An antibody Fv against a clan AA aspartic protease

A phenylalanine on one strand of the target, a clan AA aspartic protease from Synechococcaceae, sat against a cluster of aromatic side chains from the starting antibody. The structures and outcomes described here all came from computation, with nothing measured.

The target sequence: MGLIHASVQLLNPSNPDVQGLDVSALADSGAVHLCIPEHVALQLQLRELERREVVLADGRRRSVPYMGPVEVRFANRRCFTGAMVLGDEVLLGAIPMEDMDLVLQPQFQKLSVNPANPNLPLSVAK

The starting Fv, numbered sequentially along each chain: VH: EVQLVQSGAEVKKPGESLRISCKGSGYTFTDFYIEWVRQMPGKGLEWMGDIDPGNSGPTYSPSFQGHVTISADKSISTAYLQWSSLKASDTAMYYCARSEGESVPFFAYWGQGTLVTVSS VL: DIVMTQTPLSLPVTPGEPASISCKSSQSLKHPFFPNDFLTWYLQKPGQSPQLLIYWVSKRASGVPDRFSGSGSGTDFTLKISRVEAEDVGVYYCQNFLTQLHTFGQGTKLEIK

Predicted structure:
Amino acid sequence: MGLIHASVQLLNPSNPDVQGLDVSALADSGAVHLCIPEHVALQLQLRELERREVVLADGRRRSVPYMGPVEVRFANRRCFTGAMVLGDEVLLGAIPMEDMDLVLQPQFQKLSVNPANPNLPLSVAK
Amino acid sequence: EVQLVQSGAEVKKPGESLRISCKGSGYTFTDFYIEWVRQMPGKGLEWMGDIDPGNSGPTYSPSFQGHVTISADKSISTAYLQWSSLKASDTAMYYCARSEGESVPFFAYWGQGTLVTVSS
Amino acid sequence: DIVMTQTPLSLPVTPGEPASISCKSSQSLKHPFFPNDFLTWYLQKPGQSPQLLIYWVSKRASGVPDRFSGSGSGTDFTLKISRVEAEDVGVYYCQNFLTQLHTFGQGTKLEIK
């Protein structure tokens, strides 16, 4: 049972002049949001939407930027989200995975499009 | 300069196969979606589907899923729209398009169109 | 699926007069992280490919005259031409791009009468 990394693309949908990034993301259903390192946020030229407090693993509280908007692409799926700016790697949390209708397949160590809906994500109104 | 150049007009019979092309130039082909749009004679625009040539397989409008195949060959910067068995109702103008930026699909660049005529 | 409904479908206009085209979506085109709704307008002049006219509801594409303006929010959007000119003849389409299904409206044919 290892960590699941997936190749995703991150883009800034608010600025057509900004080049998108191909990154390896840790797919982590234990995380809620997309998390990105500061250098990724700078390359994407994201703007701060708000600040949020997070509780670090050692219990300390830290105020971090919540930046965006970010477009996330995986396979034939995409979503629009904000991102927490912290840490050294891209984390793909539960919200973007659910929005894109993705499933974790730990037995194959991969992230996949939900095979029940291969063409378009299932969109459920609340 | 960004350009999308489509293959020439086609006259076909029902049941025949066809592949039409859209060649992108003046930009990094793998960075942008290619969109396909149908316009039947005297009718409006219909989004058919798209493809990200650098990252993923295609997405289709439900109206076209199973009827057409969208693909790309990034080595020659070309996207394709393909039918295995044409119908008379496939008679239409087909456009390819690309967004202005790498993200959100404001279809800023359009090919010249490919007229497909399917008749017996 | 988001359905885009345009009215009117045909719009005869005297040159120099204003024109207004409505586009309604079956679902809101808002996203909480974006200041603008996901609505785009295109113009297809006779015998030509479509061209981008207005994006993000109200932003004019490069080279589009300022007599064109877009407004609206949520499910109700409007394209206005303050003074119609002969070169404005064609079919106007709205399009949703909020979802991966990028549906067009039926089109509004603007004609000089």

That phenylalanine, target F80, met light-chain H31, F34 and F38 and heavy-chain V104. Nearby, light-chain CDR3 hydrogen-bonded to target R78, while heavy-chain CDR3 lay along target P13, E71 and R73. Each trial was compared with the baseline, meaning the best design up to that point.

Heavy-chain G54R seemed to enhance predicted affinity. The CDR2 glycine had made no steady contact, whereas the arginine reached target D22 and formed a salt bridge. That new charge pair probably outweighed the loss of heavy-chain V104 packing on target P13. This variant became the baseline.

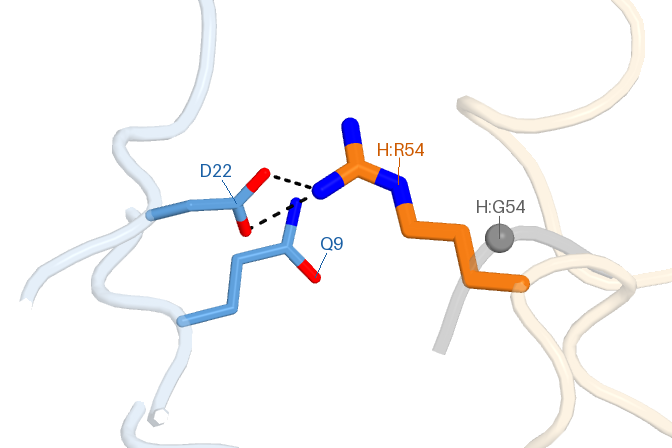
Heavy-chain G54R near target Q9 and D22, with the old side chain gray, the new one orange and target residues blue. Each close-up shows one of several predicted models, with close polar atoms joined by dashes; the text counts only contacts that most of the models share.

In the light-chain L98I variant, modelled recognition of the target was far poorer than in the baseline. This CDR3 position and its neighbour T99 both lost backbone hydrogen bonds to target R78, although light-chain H102 gained a bond to it. Isoleucine branches close to the main chain and may have distorted the loop.

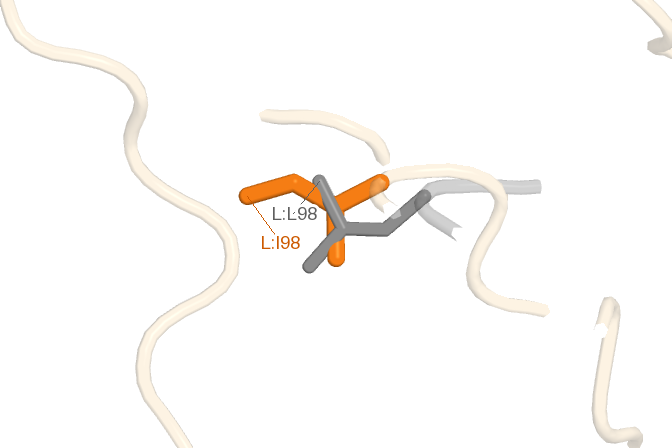
Light-chain L98I, with no target residue close enough to draw.

The computed verdict on light-chain F97N was strongly destabilizing for binding. F97, also in CDR3, had bonded to target R78 through its backbone, and the variant could not be placed confidently on the target. Asparagine has the same backbone groups, so the contacts do not explain this; perhaps the ring supported the loop.

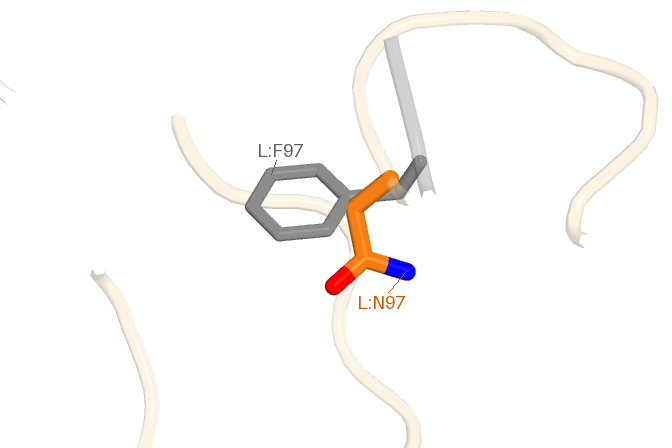
Light-chain F97N, superposed on the baseline pose.

Light-chain Q100D was predicted to weaken binding severely. The CDR3 glutamine had hydrogen-bonded to the backbone of target N76 and R78 and rested against R77 and R78; with aspartate, no reliable complex emerged. An acid looks attractive beside two arginines, but aspartate is shorter and lacks the amide hydrogen donor, which may have mattered more.

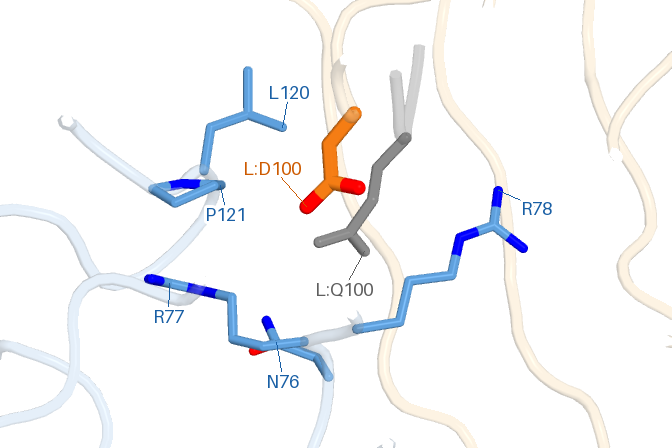
Light-chain Q100D beside target N76, R77 and R78.

With heavy-chain S103V, predicted affinity fell sharply. The CDR3 serine had fitted against target L11 and P13 and hydrogen-bonded to E71. Valine left the binding mode uncertain, plausibly because it adds bulk and offers the carboxylate no hydroxyl.

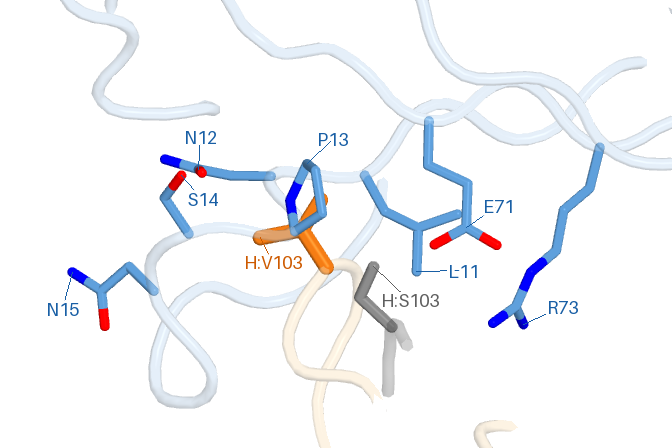
Heavy-chain S103V on the baseline pose, near target L11, P13 and E71.

Heavy-chain G57N + heavy-chain G101N + light-chain F34Q seemed to diminish computed affinity greatly, leaving no convincing pose. The glycines, in CDR2 and CDR3, had only grazed target N76 and P16, while F34 in CDR1 had packed against target P13, P69 and F80. Losing that hydrophobic ring is a plausible cause, but replacing glycines can also strain loops.

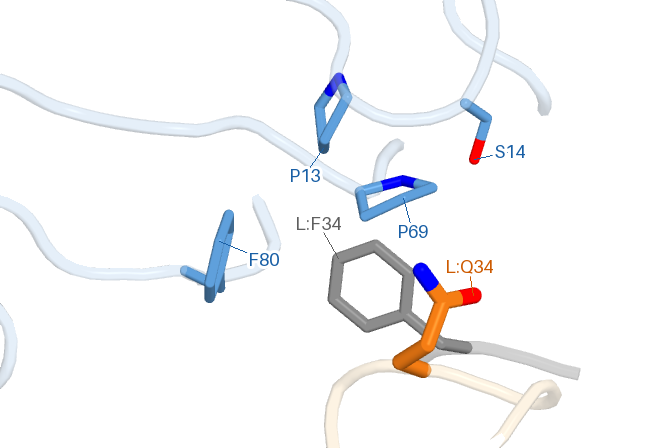
Light-chain F34Q on the baseline pose, near target P13, P69 and F80.

For heavy-chain S103R, modelled recognition was poorer than in the baseline. Arginine kept the packing on target L11 and P13, but traded the E71 bond for bonds to the backbone of P16 and V18. Heavy-chain E102 also lost its contacts with target Q19 and R73, and heavy-chain Y60 its bond to target N119. As with valine, a larger replacement for serine seemed a poor fit.

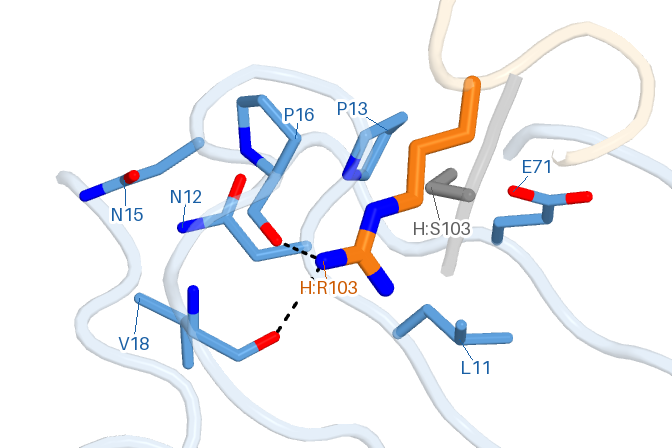
Heavy-chain S103R among target L11, P13, P16, V18 and E71.

Heavy-chain R54S + light-chain F33H + light-chain Q100I was judged strongly destabilizing for predicted binding, and its placement was unreliable. The set removed the arginine paired with target D22, the CDR1 phenylalanine covering target L49, Y66, T81 and G82, and the amide beside target N76 and R78. Any of these could have contributed.

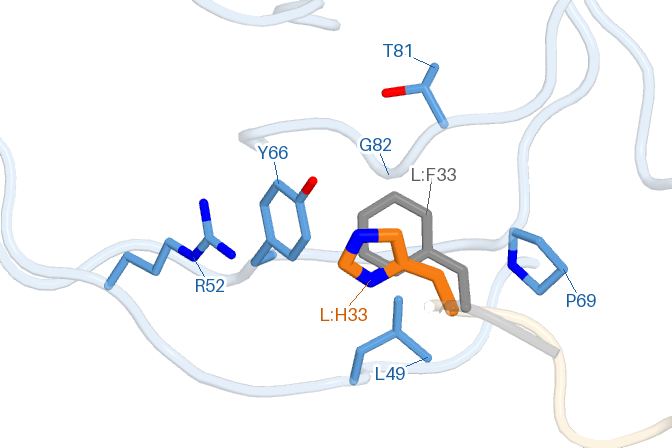
Light-chain F33H on the baseline pose, near target L49, Y66, T81 and G82.

Heavy-chain S56F + heavy-chain S103A + light-chain Q100E greatly weakened modelled binding, with no trustworthy complex. A large ring replaced the CDR2 serine against target A75, and the hydroxyl serving target E71 disappeared. Glutamate kept glutamine's length but not its donor group, although its effect cannot be separated from the others.

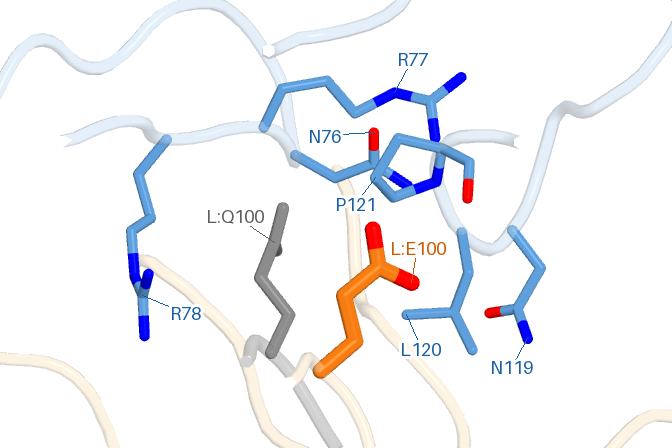
Light-chain Q100E on the baseline pose, beside target N76, R77 and R78.

With heavy-chain G101R + heavy-chain S103A + light-chain F34Y, expected affinity dropped steeply, and the pose was again unresolved. Arginine put bulk where glycine had brushed target P16, alanine could not bond to target E71, and tyrosine brought a hydroxyl to the hydrophobic patch around target F80. No single cause was isolated.

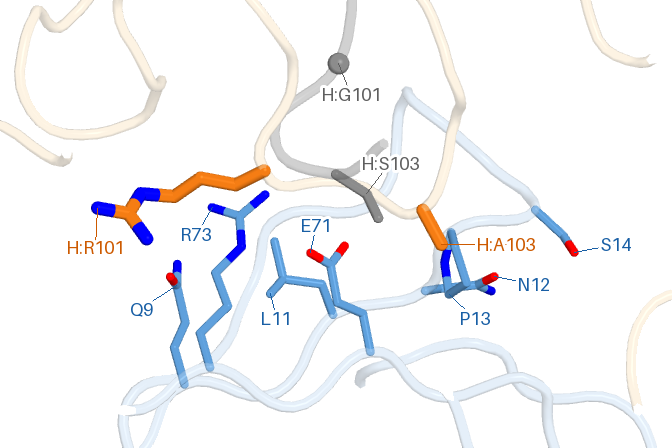
Heavy-chain S103A + G101R on the baseline pose, near target L11, P13 and E71.

Heavy-chain E102Q appeared to enhance predicted affinity. The CDR3 glutamine kept the bonds to target G20 and R73 but gave up packing on Q19. A neutral amide can donate to a backbone carbonyl and costs less to bury than a carboxylate, which may explain the gain. Elsewhere, light-chain T99 and L101 settled against target V124, while heavy-chain Q65 lost its bond to target N119. The substitution joined G54R in the baseline.

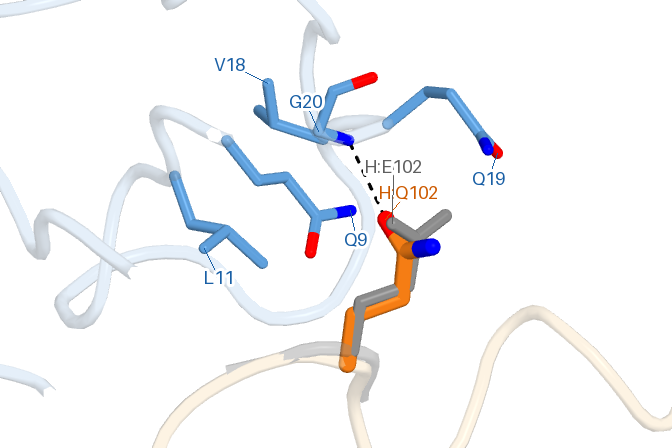
Heavy-chain E102Q near target L11, Q19 and G20.

In the heavy-chain R54G + heavy-chain Q102R + light-chain N36D variant, computed recognition was far poorer than in the baseline. The target D22 salt bridge, the G20 bond and the V124 packing all went, and gains including a bridge from heavy-chain D52 to target R73 did not compensate. Light-chain position 36, in CDR1, made no steady contact either way. Undoing G54R probably accounted for part of the loss.

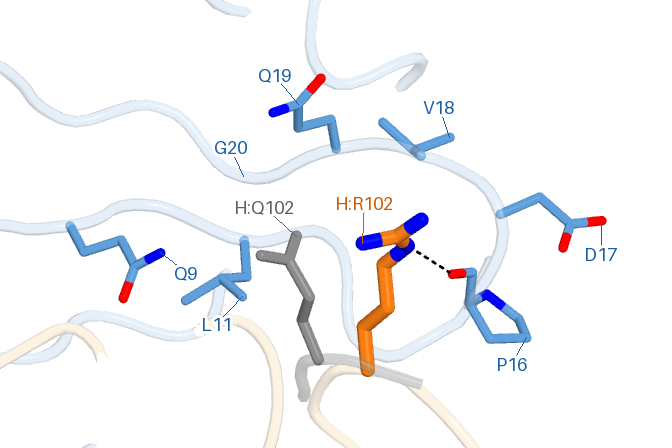
Heavy-chain Q102R near target V18, Q19 and G20.

The prediction for heavy-chain D31N + P58I + P105Y was stabilizing for binding. CDR1 position 31 still only skimmed target Q19, and CDR2 position 58 kept its backbone bond to target N76. In CDR3, where proline had made no steady contact, tyrosine packed against target P13 and F80 and bonded to the P13 backbone, while heavy-chain V104 left F80. The tyrosine is the likeliest contributor, though it was not tested alone. All three entered the baseline.

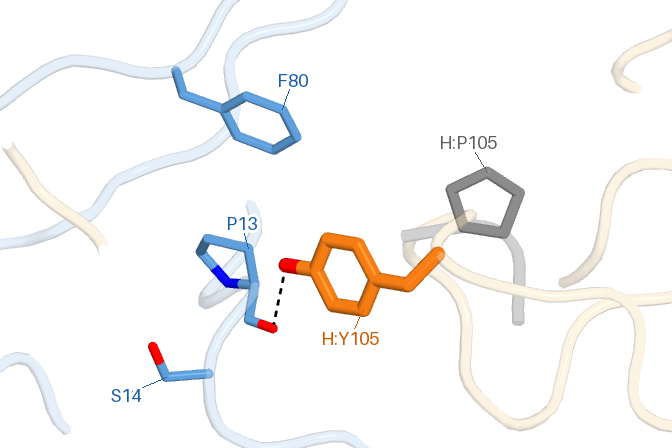
Heavy-chain P105Y beside target P13, S14 and F80.

Heavy-chain G57S + light-chain L98M + light-chain Q100N weakened predicted binding. Serine gained a bond to the target A75 backbone, but heavy-chain N55 and T59 lost theirs to target A75 and N76. Methionine, unlike isoleucine, preserved the backbone bond to target R78. Asparagine still bonded to target N76 and R78 but no longer packed on the two arginines, suggesting that glutamine's length was useful.

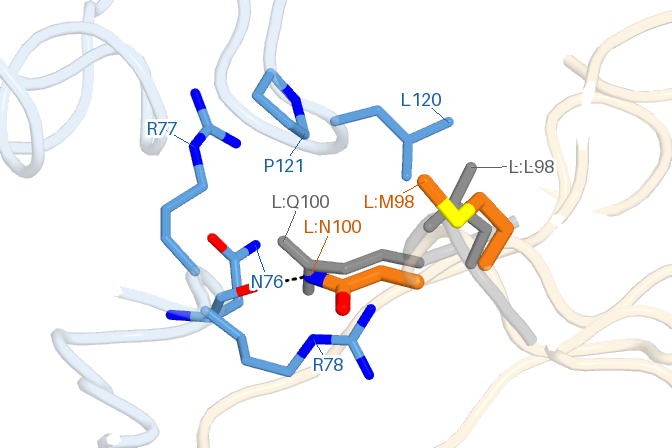
Light-chain Q100N + L98M near target N76, R77 and R78.

With heavy-chain V104S, modelled affinity stayed about where it was. By then this CDR3 valine had no steady target contact, and serine made none, so there was apparently little to lose. The baseline kept valine.

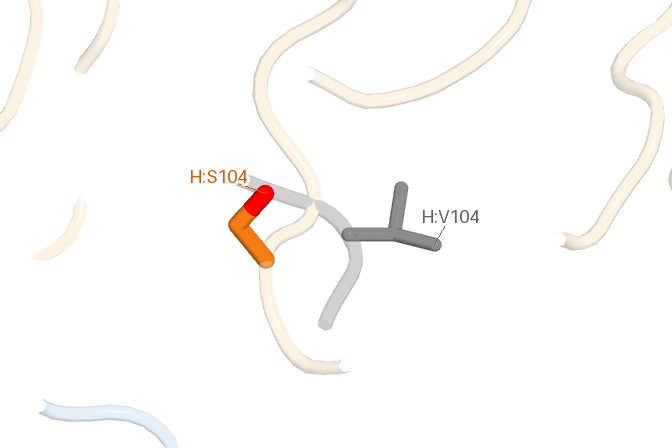
Heavy-chain V104S, with no target residue in drawing range.

Light-chain P35V seemed to leave predicted affinity essentially intact. Neither residue at this CDR1 position engaged the target steadily. New contacts from heavy-chain Y60 to target N119 and heavy-chain Q102 to target Q19 brought no clear benefit, and proline stayed.

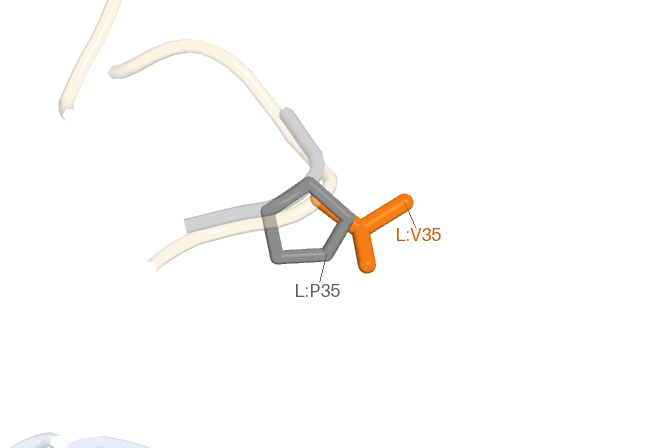
Light-chain P35V, with no target residue near enough to show.

For heavy-chain Y105W + light-chain F33S + light-chain F34Y, modelled recognition was much poorer than in the baseline. Tryptophan kept target F80 but lost P13. Serine bonded to the target G82 backbone but abandoned L49 and Y66, and tyrosine retained only P69. New polar contacts to target R78 from heavy-chain D50 and light-chain H102 apparently could not replace so much hydrophobic packing.

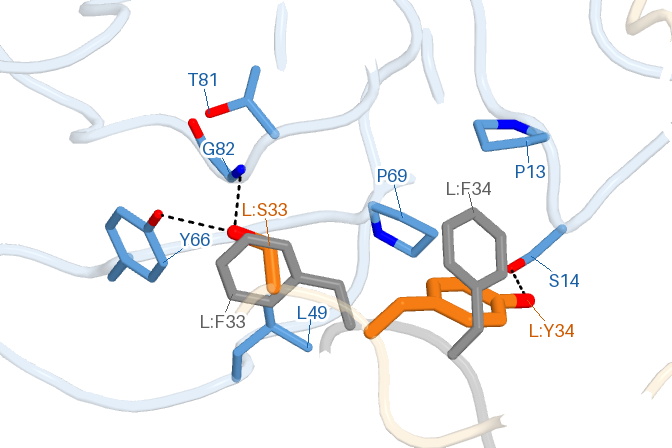
Light-chain F33S + F34Y near target P13, Y66, P69 and G82.

The best design overall carried heavy-chain D31N + G54R + P58I + E102Q + P105Y and an unchanged light chain. Its interface was confidently modelled, and its predicted binding was far better than at the start.

The final sequence: VH: EVQLVQSGAEVKKPGESLRISCKGSGYTFTNFYIEWVRQMPGKGLEWMGDIDPRNSGITYSPSFQGHVTISADKSISTAYLQWSSLKASDTAMYYCARSEGQSVYFFAYWGQGTLVTVSS VL: DIVMTQTPLSLPVTPGEPASISCKSSQSLKHPFFPNDFLTWYLQKPGQSPQLLIYWVSKRASGVPDRFSGSGSGTDFTLKISRVEAEDVGVYYCQNFLTQLHTFGQGTKLEIK

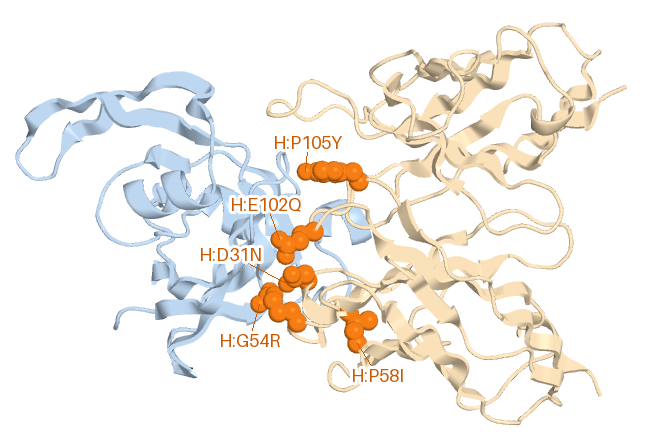
The final complex, with the target pale blue, the binder pale orange and substituted side chains as orange spheres.

For this target, the predictions favor aromatic cover over the surface around P13, P69 and F80 and the adjoining L49 and Y66. Light-chain H31, F33, F34 and F38 and heavy-chain Y105 supplied it, although the evidence on individual rings came only from combined substitutions. Around that surface, they favor arginine at heavy-chain 54 for target D22, neutral glutamine at heavy-chain 102 for the G20 backbone, and a small hydroxyl at heavy-chain 103 for E71.

Along target N76 to R78, they favor keeping light-chain F97, L98 and Q100. They argue against isoleucine at light-chain 98, aspartate at light-chain 100 despite the nearby arginines, larger residues at heavy-chain 103, and giving up ring packing for scattered polar contacts. Heavy-chain 104 and light-chain 35 each tolerated the one substitution tried.